Researcher: The target is a DUF465 domain-containing protein from Rickettsiales, possibly just one domain of it, and the binder is an antibody Fv. What surface does the Fv cover?
Target: MSMSYIPPKDMHLDELKQEHSDLNELIDDSEKNKNLSEFTIQKLKKRKLFLKDKISNLSTKLYPDIIA
Starting Fv: VH: EVQLVQSGAEVKKPGESLRISCKGSGYNFTIYPLSWVRQMPGKGLEWMGRIYPRFSITNYSPSFQGHVTLSADKSISTAYLQWSSLKASDTAIYYCARILNIKHKMLASWGQGTLVTVSS VL: DIQMTQSPSSLSASVGDRVTITCRASQSISDYLNWYQQKPGKAPKLLIYAASNLASGVPSRFSGRLSGTDFTLTISSLQPEDFATYYCQQSKDYPFTFGQGTKVEIK

Structure prediction before any mutation:
Amino acid sequence: MSMSYIPPKDMHLDELKQEHSDLNELIDDSEKNKNLSEFTIQKLKKRKLFLKDKISNLSTKLYPDIIA
Amino acid sequence: EVQLVQSGAEVKKPGESLRISCKGSGYNFTIYPLSWVRQMPGKGLEWMGRIYPRFSITNYSPSFQGHVTLSADKSISTAYLQWSSLKASDTAIYYCARILNIKHKMLASWGQGTLVTVSS
Amino acid sequence: DIQMTQSPSSLSASVGDRVTITCRASQSISDYLNWYQQKPGKAPKLLIYAASNLASGVPSRFSGRLSGTDFTLTISSLQPEDFATYYCQQSKDYPFTFGQGTKVEIK
């Protein structure tokens, strides 16, 4: 199944940021080189949005006094 | 700790197929791109390509496009490098390495290498 | 493709010497330049990332700097374990490309 490894909280946020950065690169590359189908690009964009929301929500939990 | 363990050495003949593997542990295999690097005997390092395991999205160096196939099986945290028809010039050591994009796309963790010998 | 021109291809040095290896990028790569050390029969090992940052566990005698598209790796006082081949690698754009390597040998 998905994860046999559970990182520390700081590592988990860093992993989400890592994947978000990778998706940006993949989307930018697809626009330059036209190497991905429109369907695949949509999957990348959907995953990117999901990660953005997760990063925001996790940042809120780790640093709740920043939001108020 | 992060470990990349590659499959053992191979001795093949030209025209044969081959798939070698790289198993990752100690990190979330699904979200980090993984590269393959070739080193021919007595030569430098050549980047072959990388795969993003979550969606199996690949990018190949032009020198290897069409000659090799990168794939991954997320369920066992394993990446593969595959030839459908080996050439004698494929004789080399092949390394897998994990890309850390947030740290300037460095190749931080390397497998031990797999020697592939292709000769008549 | 971004080409990396590494020099010298080899050099001979004595323990205690200051050693400098250079790489030049064919176009701007900002600080997206990494350095690796490889000993015979071993996988490459990351030494420096982002042009100037030492990787974990790398001794402080190693340093990197950049000026424009010119990048240098310096070993301030060569030790016996530093005799190896060194590679630069640009990570600005795919395909990633390596310099040709610099073999550092005992004089």

Modeller: A largely helical face, numbered here sequentially along the chain, as are VH and VL. It runs from a polar, acidic stretch (E15, Q18, E19, D22, E25) across a hydrophobic patch (L26, L44) to the basic K43 and R47. All the structures are computed, not measured, as is each verdict on whether binding rises, falls or holds.

Researcher: The first mutant is VH Y52->F, in CDR-H2. The tyrosine hydrogen-bonds to target E19 and rests against L23 and L26. What happens?

Modeller: It ranks higher and becomes the incumbent, the design that further changes build on. The ring now lies against target D22 and L26, and VH R50 gains a salt bridge to target E25. Losing the hydroxyl may let the ring settle better at the edge of the hydrophobic patch.

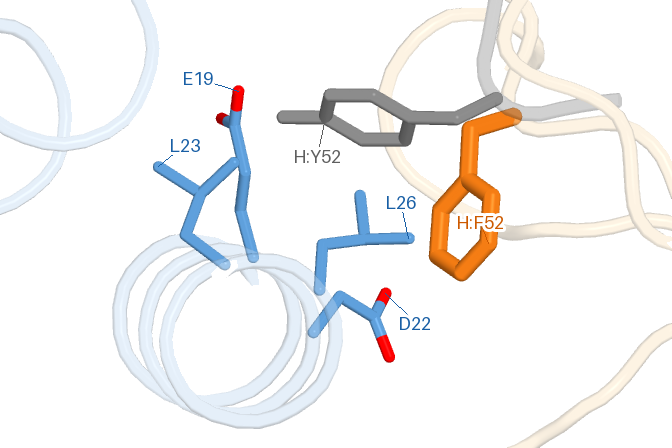
VH Y52->F near target E19, D22, L23 and L26, with the old side chain gray, the new one orange and target residues blue. Throughout, dashed lines are the polar contacts of just the one model drawn; the text goes by what most predictions agree on, which may be fewer bonds.

Researcher: What about VH I99->L with VH M106->F, both in CDR-H3? I99 makes a backbone hydrogen bond to target Q18, while M106 has no lasting contact with the target.

Modeller: The pair is predicted to strengthen binding, and both are carried forward. VH L99 keeps that bond and F106 stays off the target, but VH N101 and I102 gain backbone hydrogen bonds to target S21. The loop may be better supported, though neither change can be credited alone.

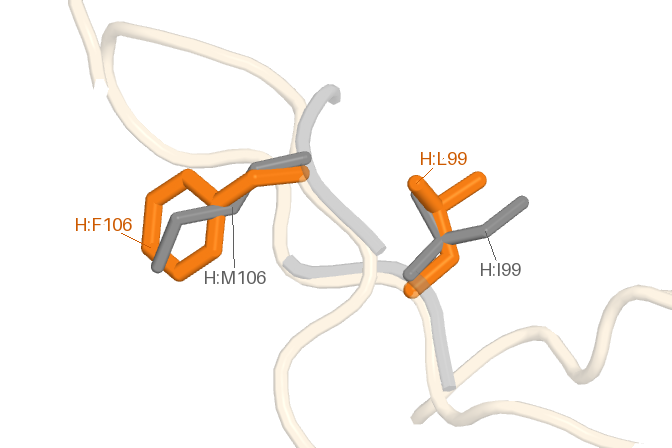
VH I99->L and M106->F, with no target residue near enough to show.

Researcher: VH Y32, in CDR-H1, lies against target E15 and Q18. How does Y32->S fare?

Modeller: It ranks far below the incumbent. Serine only grazes target D22, VH I31 loses target Q18, and VH R54 loses its salt bridge to target E19. Removing the broad ring probably loosens the neighbouring contacts too.

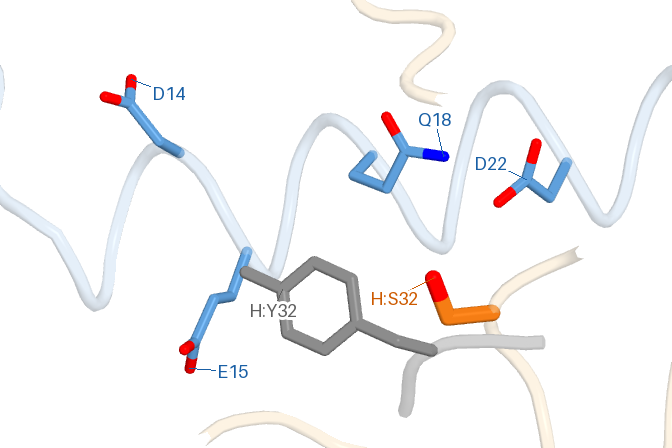
VH Y32->S near target E15, Q18 and D22.

Researcher: Take VH F55->D with VH I102->R. F55 covers target K43, L44 and R47. I102 sits against target D14, K17 and Q18, with a backbone hydrogen bond to S21.

Modeller: Together they are predicted to weaken binding greatly. Both find salt bridges, VH D55 with target K43 and VH R102 with target D14, and R102 also hydrogen-bonds to Q18. But the Fv sits differently, and the contact with target L44 at VH 55 is gone. Exposed charge pairs may be poor compensation for nonpolar contact, though the blame can't be divided.

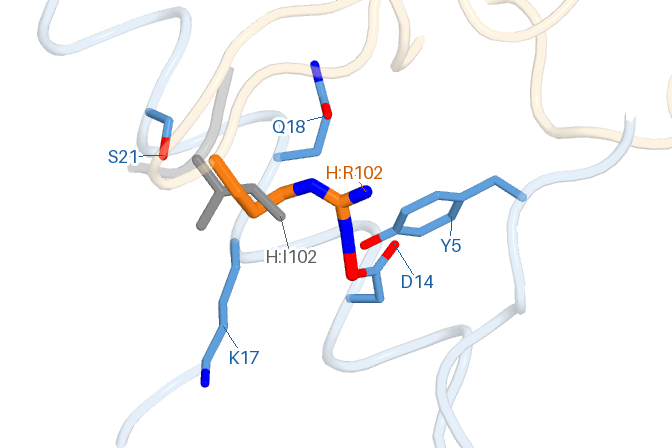
VH I102->R near target D14, K17, Q18 and S21.

Researcher: In CDR-L3, VL Y94 leans on target E25 and hydrogen-bonds to it. What does Y94->R do?

Modeller: That is predicted to improve binding, so it joins the incumbent. The arginine trades target E25 for a salt bridge with D29. A long, positive side chain seems well suited to reaching this further acid, while VH residues still engage E25.

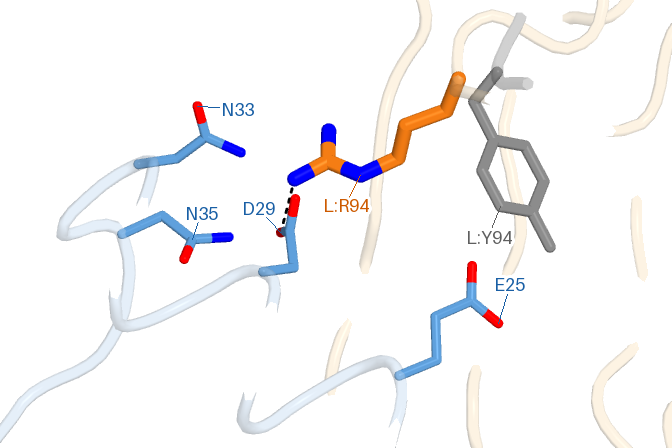
VL Y94->R near target E25, D29, N33 and N35.

Researcher: And VH I31->Q? The isoleucine touches target E15 and Q18.

Modeller: The mutant ranks lower. Glutamine keeps target E15 but loses Q18, and makes no hydrogen bond in return. Isoleucine probably fits better against the carbon portions of those polar side chains.

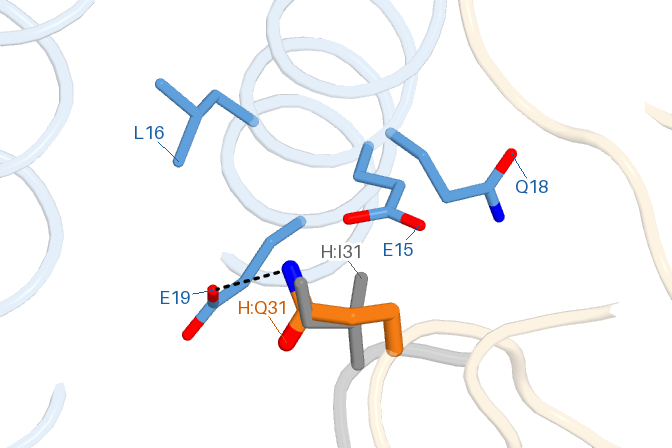
VH I31->Q near target E15, Q18 and E19.

Researcher: Consider VH F55->L with VH N101->Q. F55 spans target K43, L44 and R47. N101 hydrogen-bonds to target D22 and E25, and through its backbone to Q18 and S21.

Modeller: Predicted binding is much weaker. VH L55 reaches only target L44. VH Q101 keeps the backbone bonds but turns toward target S21, giving up D22 and E25. Leucine may be too small to cover its site and glutamine too long for its own, and either could account for the drop.

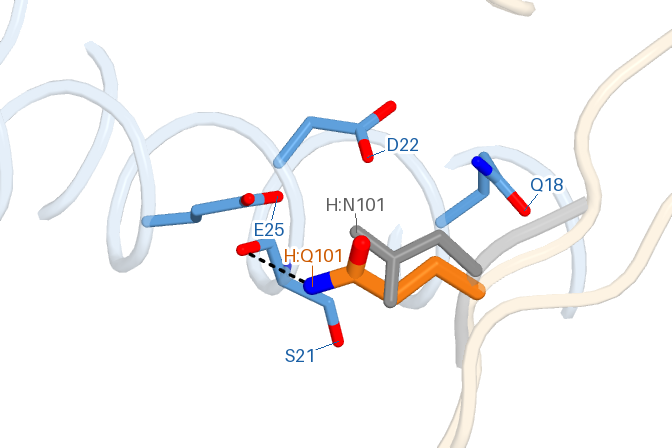
VH N101->Q near target Q18, S21, D22 and E25.

Researcher: VH G26 makes no regular contact with the target. What comes of G26->S?

Modeller: It ranks about level, and the incumbent stays. Serine doesn't engage the target either, so there appears to be room here but little to gain from it.

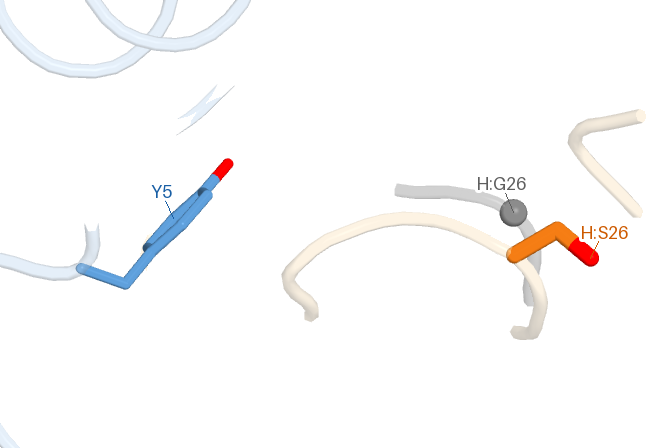
VH G26->S near target Y5.

Researcher: How about VH P33->M with VH R50->D? The proline rests on target D22, and the arginine forms a salt bridge with target E25.

Modeller: The combination is predicted to impair binding. VH M33 reaches target L26 as well as D22, but VH D50 has no partner, and VH F52 slips from target D22 toward E19 and L23. Replacing a salt bridge with a negative charge near an acidic face is a plausible cause, though losing the rigid proline could also matter.

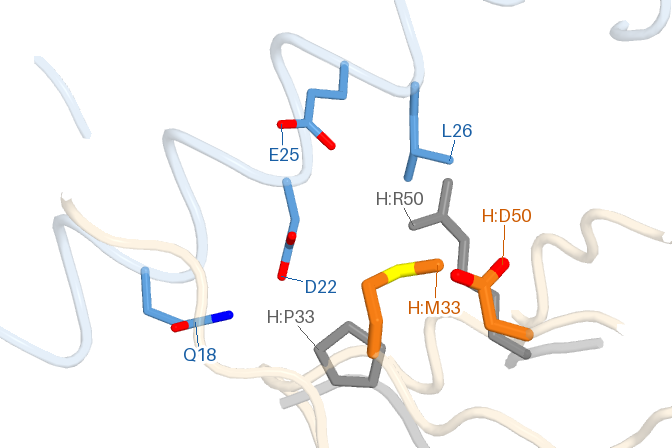
VH P33->M and R50->D near target D22, E25 and L26.

Researcher: What about VH N101->Y alone, replacing the asparagine that bonds to target Q18, S21, D22 and E25?

Modeller: It ranks much lower. Tyrosine lies against target S21 and E25, keeping only the backbone bond to Q18, and neighbouring VH I102 loses its hold on target Q18 and S21. The ring likely crowds the loop away from the helix, which would fit the poor showing of the glutamine mutant too.

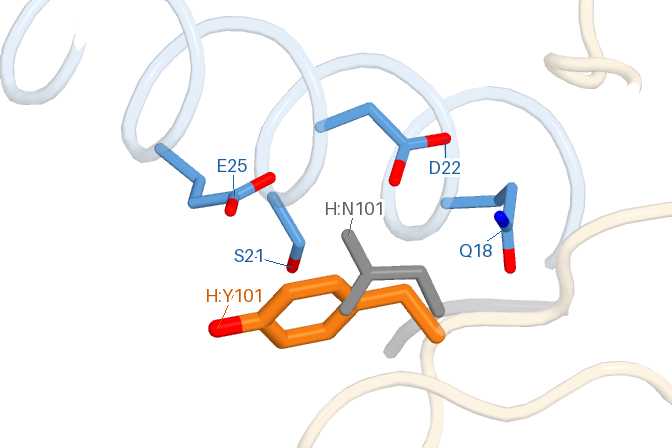
VH N101->Y near target Q18, S21, D22 and E25.

Researcher: VL R94 pairs with target D29. What is the effect of R94->K?

Modeller: Predicted binding is essentially unchanged, and the incumbent keeps arginine. Lysine makes the same salt bridge, which suggests that charge and reach matter more than the shape of the tip.

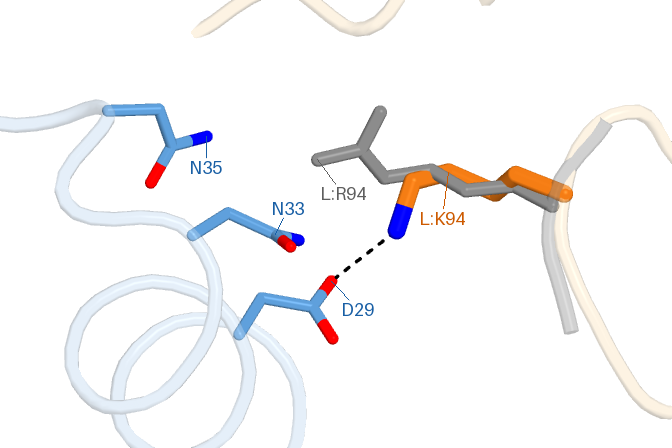
VL R94->K near target D29, N33 and N35.

Researcher: Back to VH Y32, which lies against target E15 and Q18. How does Y32->M compare?

Modeller: Lower than the incumbent. Methionine touches both residues, yet VH N101 loses its hydrogen bond to target E25 and VH I102 loses target Q18. New bonds from VH N28 to target E15 and VL R94 to target E25 don't appear to compensate. A flexible chain may brace the surrounding loops less well than a flat ring.

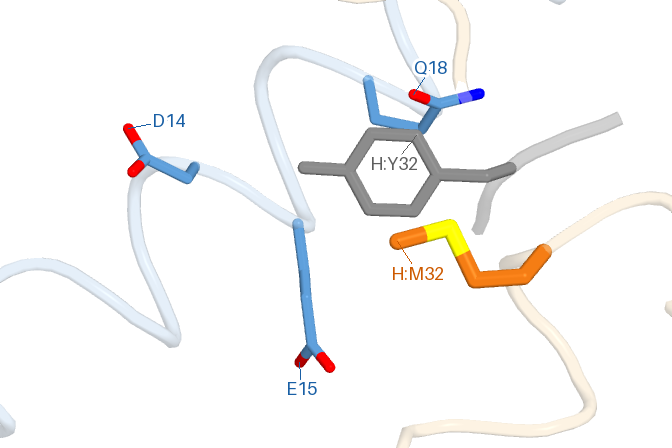
VH Y32->M near target D14, E15 and Q18.

Researcher: And VH Y27->F, where the tyrosine has no persistent contact with the target?

Modeller: The ranking hardly moves, and the change isn't kept. Phenylalanine also stays off the target, so the hydroxyl seems to contribute little.

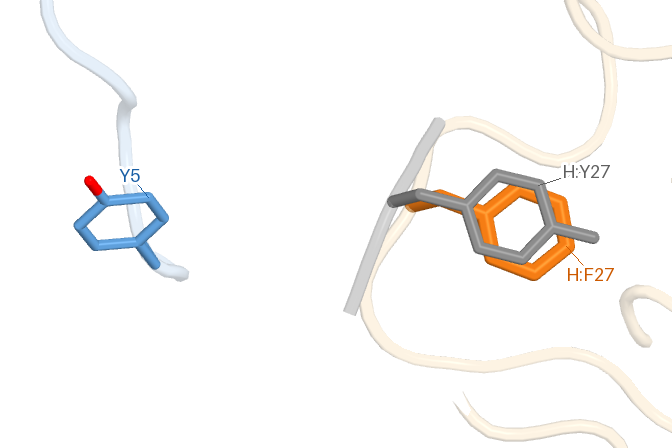
VH Y27->F near target Y5.

Researcher: Take VH N101->A with VL F96->W. N101 has its bonds to target Q18, S21, D22 and E25, while F96 just brushes target E25.

Modeller: The pair ranks about even with the incumbent, which stands. VH A101 retains only the backbone bond to target Q18, VL W96 makes no lasting contact, and VL R94 adds a salt bridge to target E25. So asparagine's side-chain bonds look dispensable, at least in this pairing. Set beside glutamine and tyrosine, alanine suggests that small size is what counts at VH 101, although the VL change could be masking a loss.

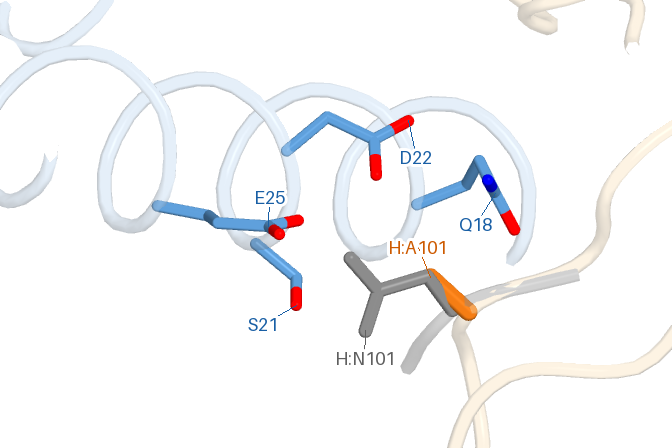
VH N101->A near target Q18, S21, D22 and E25.

Researcher: What of VH F52->R with VH I57->T? F52 touches target D22 and L26, and I57 touches target L26 and L44.

Modeller: They are predicted to weaken binding. VH R52 keeps its contacts and adds salt bridges to target D22 and E25, but VH T57 no longer reaches target L44. The Fv also repositions, and VH Y32 loses target E15. Making the cover over the leucines more polar may cost more than the bridges return, though the changes aren't separated.

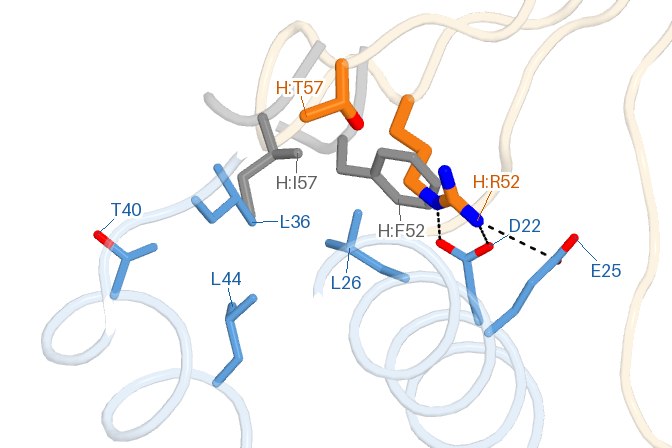
VH F52->R and I57->T near target D22, E25, L26 and L44.

Researcher: What does VH Y32->S do now that VL R94 is present? The tyrosine still lies against target E15 and Q18.

Modeller: It ranks lower again, though less drastically. Serine only skims target Q18, and VH L99, N101 and I102 all lose contacts with that residue. This supports the idea that the ring helps hold Q18 and CDR-H3 together.

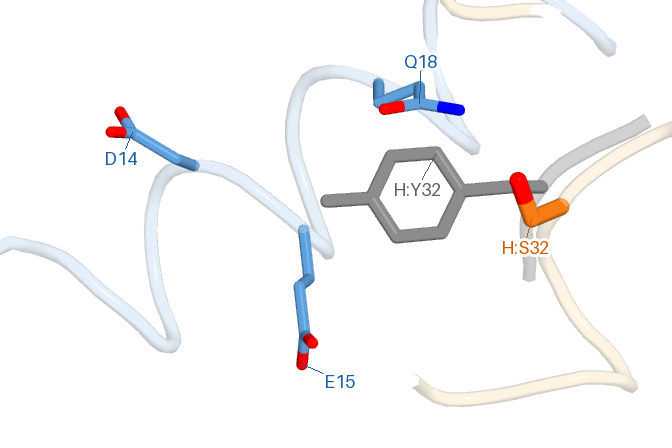
VH Y32->S near target D14, E15 and Q18.

Researcher: Which design is best overall?

Modeller: The one carrying VH Y52->F, I99->L and M106->F with VL Y94->R. It ranks far above the start, with moderate confidence in the predicted interface.
Final Fv: VH: EVQLVQSGAEVKKPGESLRISCKGSGYNFTIYPLSWVRQMPGKGLEWMGRIFPRFSITNYSPSFQGHVTLSADKSISTAYLQWSSLKASDTAIYYCARLLNIKHKFLASWGQGTLVTVSS VL: DIQMTQSPSSLSASVGDRVTITCRASQSISDYLNWYQQKPGKAPKLLIYAASNLASGVPSRFSGRLSGTDFTLTISSLQPEDFATYYCQQSKDRPFTFGQGTKVEIK

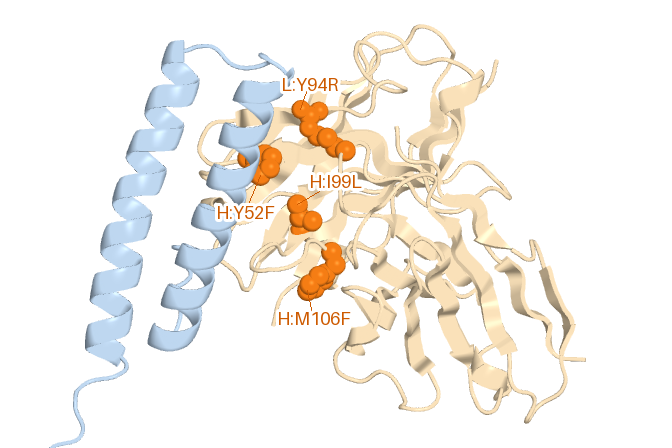
The final complex, with the target pale blue, the Fv pale orange and side chains that differ from the start as orange spheres.

Researcher: So what does this target want from a binder?

Modeller: The predictions favor nonpolar and aromatic cover along the middle of the site. That means isoleucine at VH 31 and tyrosine at VH 32 against target E15 and Q18, and phenylalanine at VH 52 against target D22 and L26. On the evidence of paired changes only, they also favor VH F55 and I57 over target L44, and VH I102 beside target D14 and K17. CDR-H3 should lie close enough for backbone bonds to target Q18 and S21, with a small residue at VH 101 and the VH L99 and F106 pair in support.

Positive charge suits the surrounding acids: arginine or lysine at VL 94 for target D29, with the modelled interface also pairing VH R50 and K105 with target E25, and VH R54 with target E19. Avoid losing the ring at VH 32, adding bulk at VH 101 and, more tentatively, placing an acid at VH 50 or trading hydrophobic cover for extra salt bridges.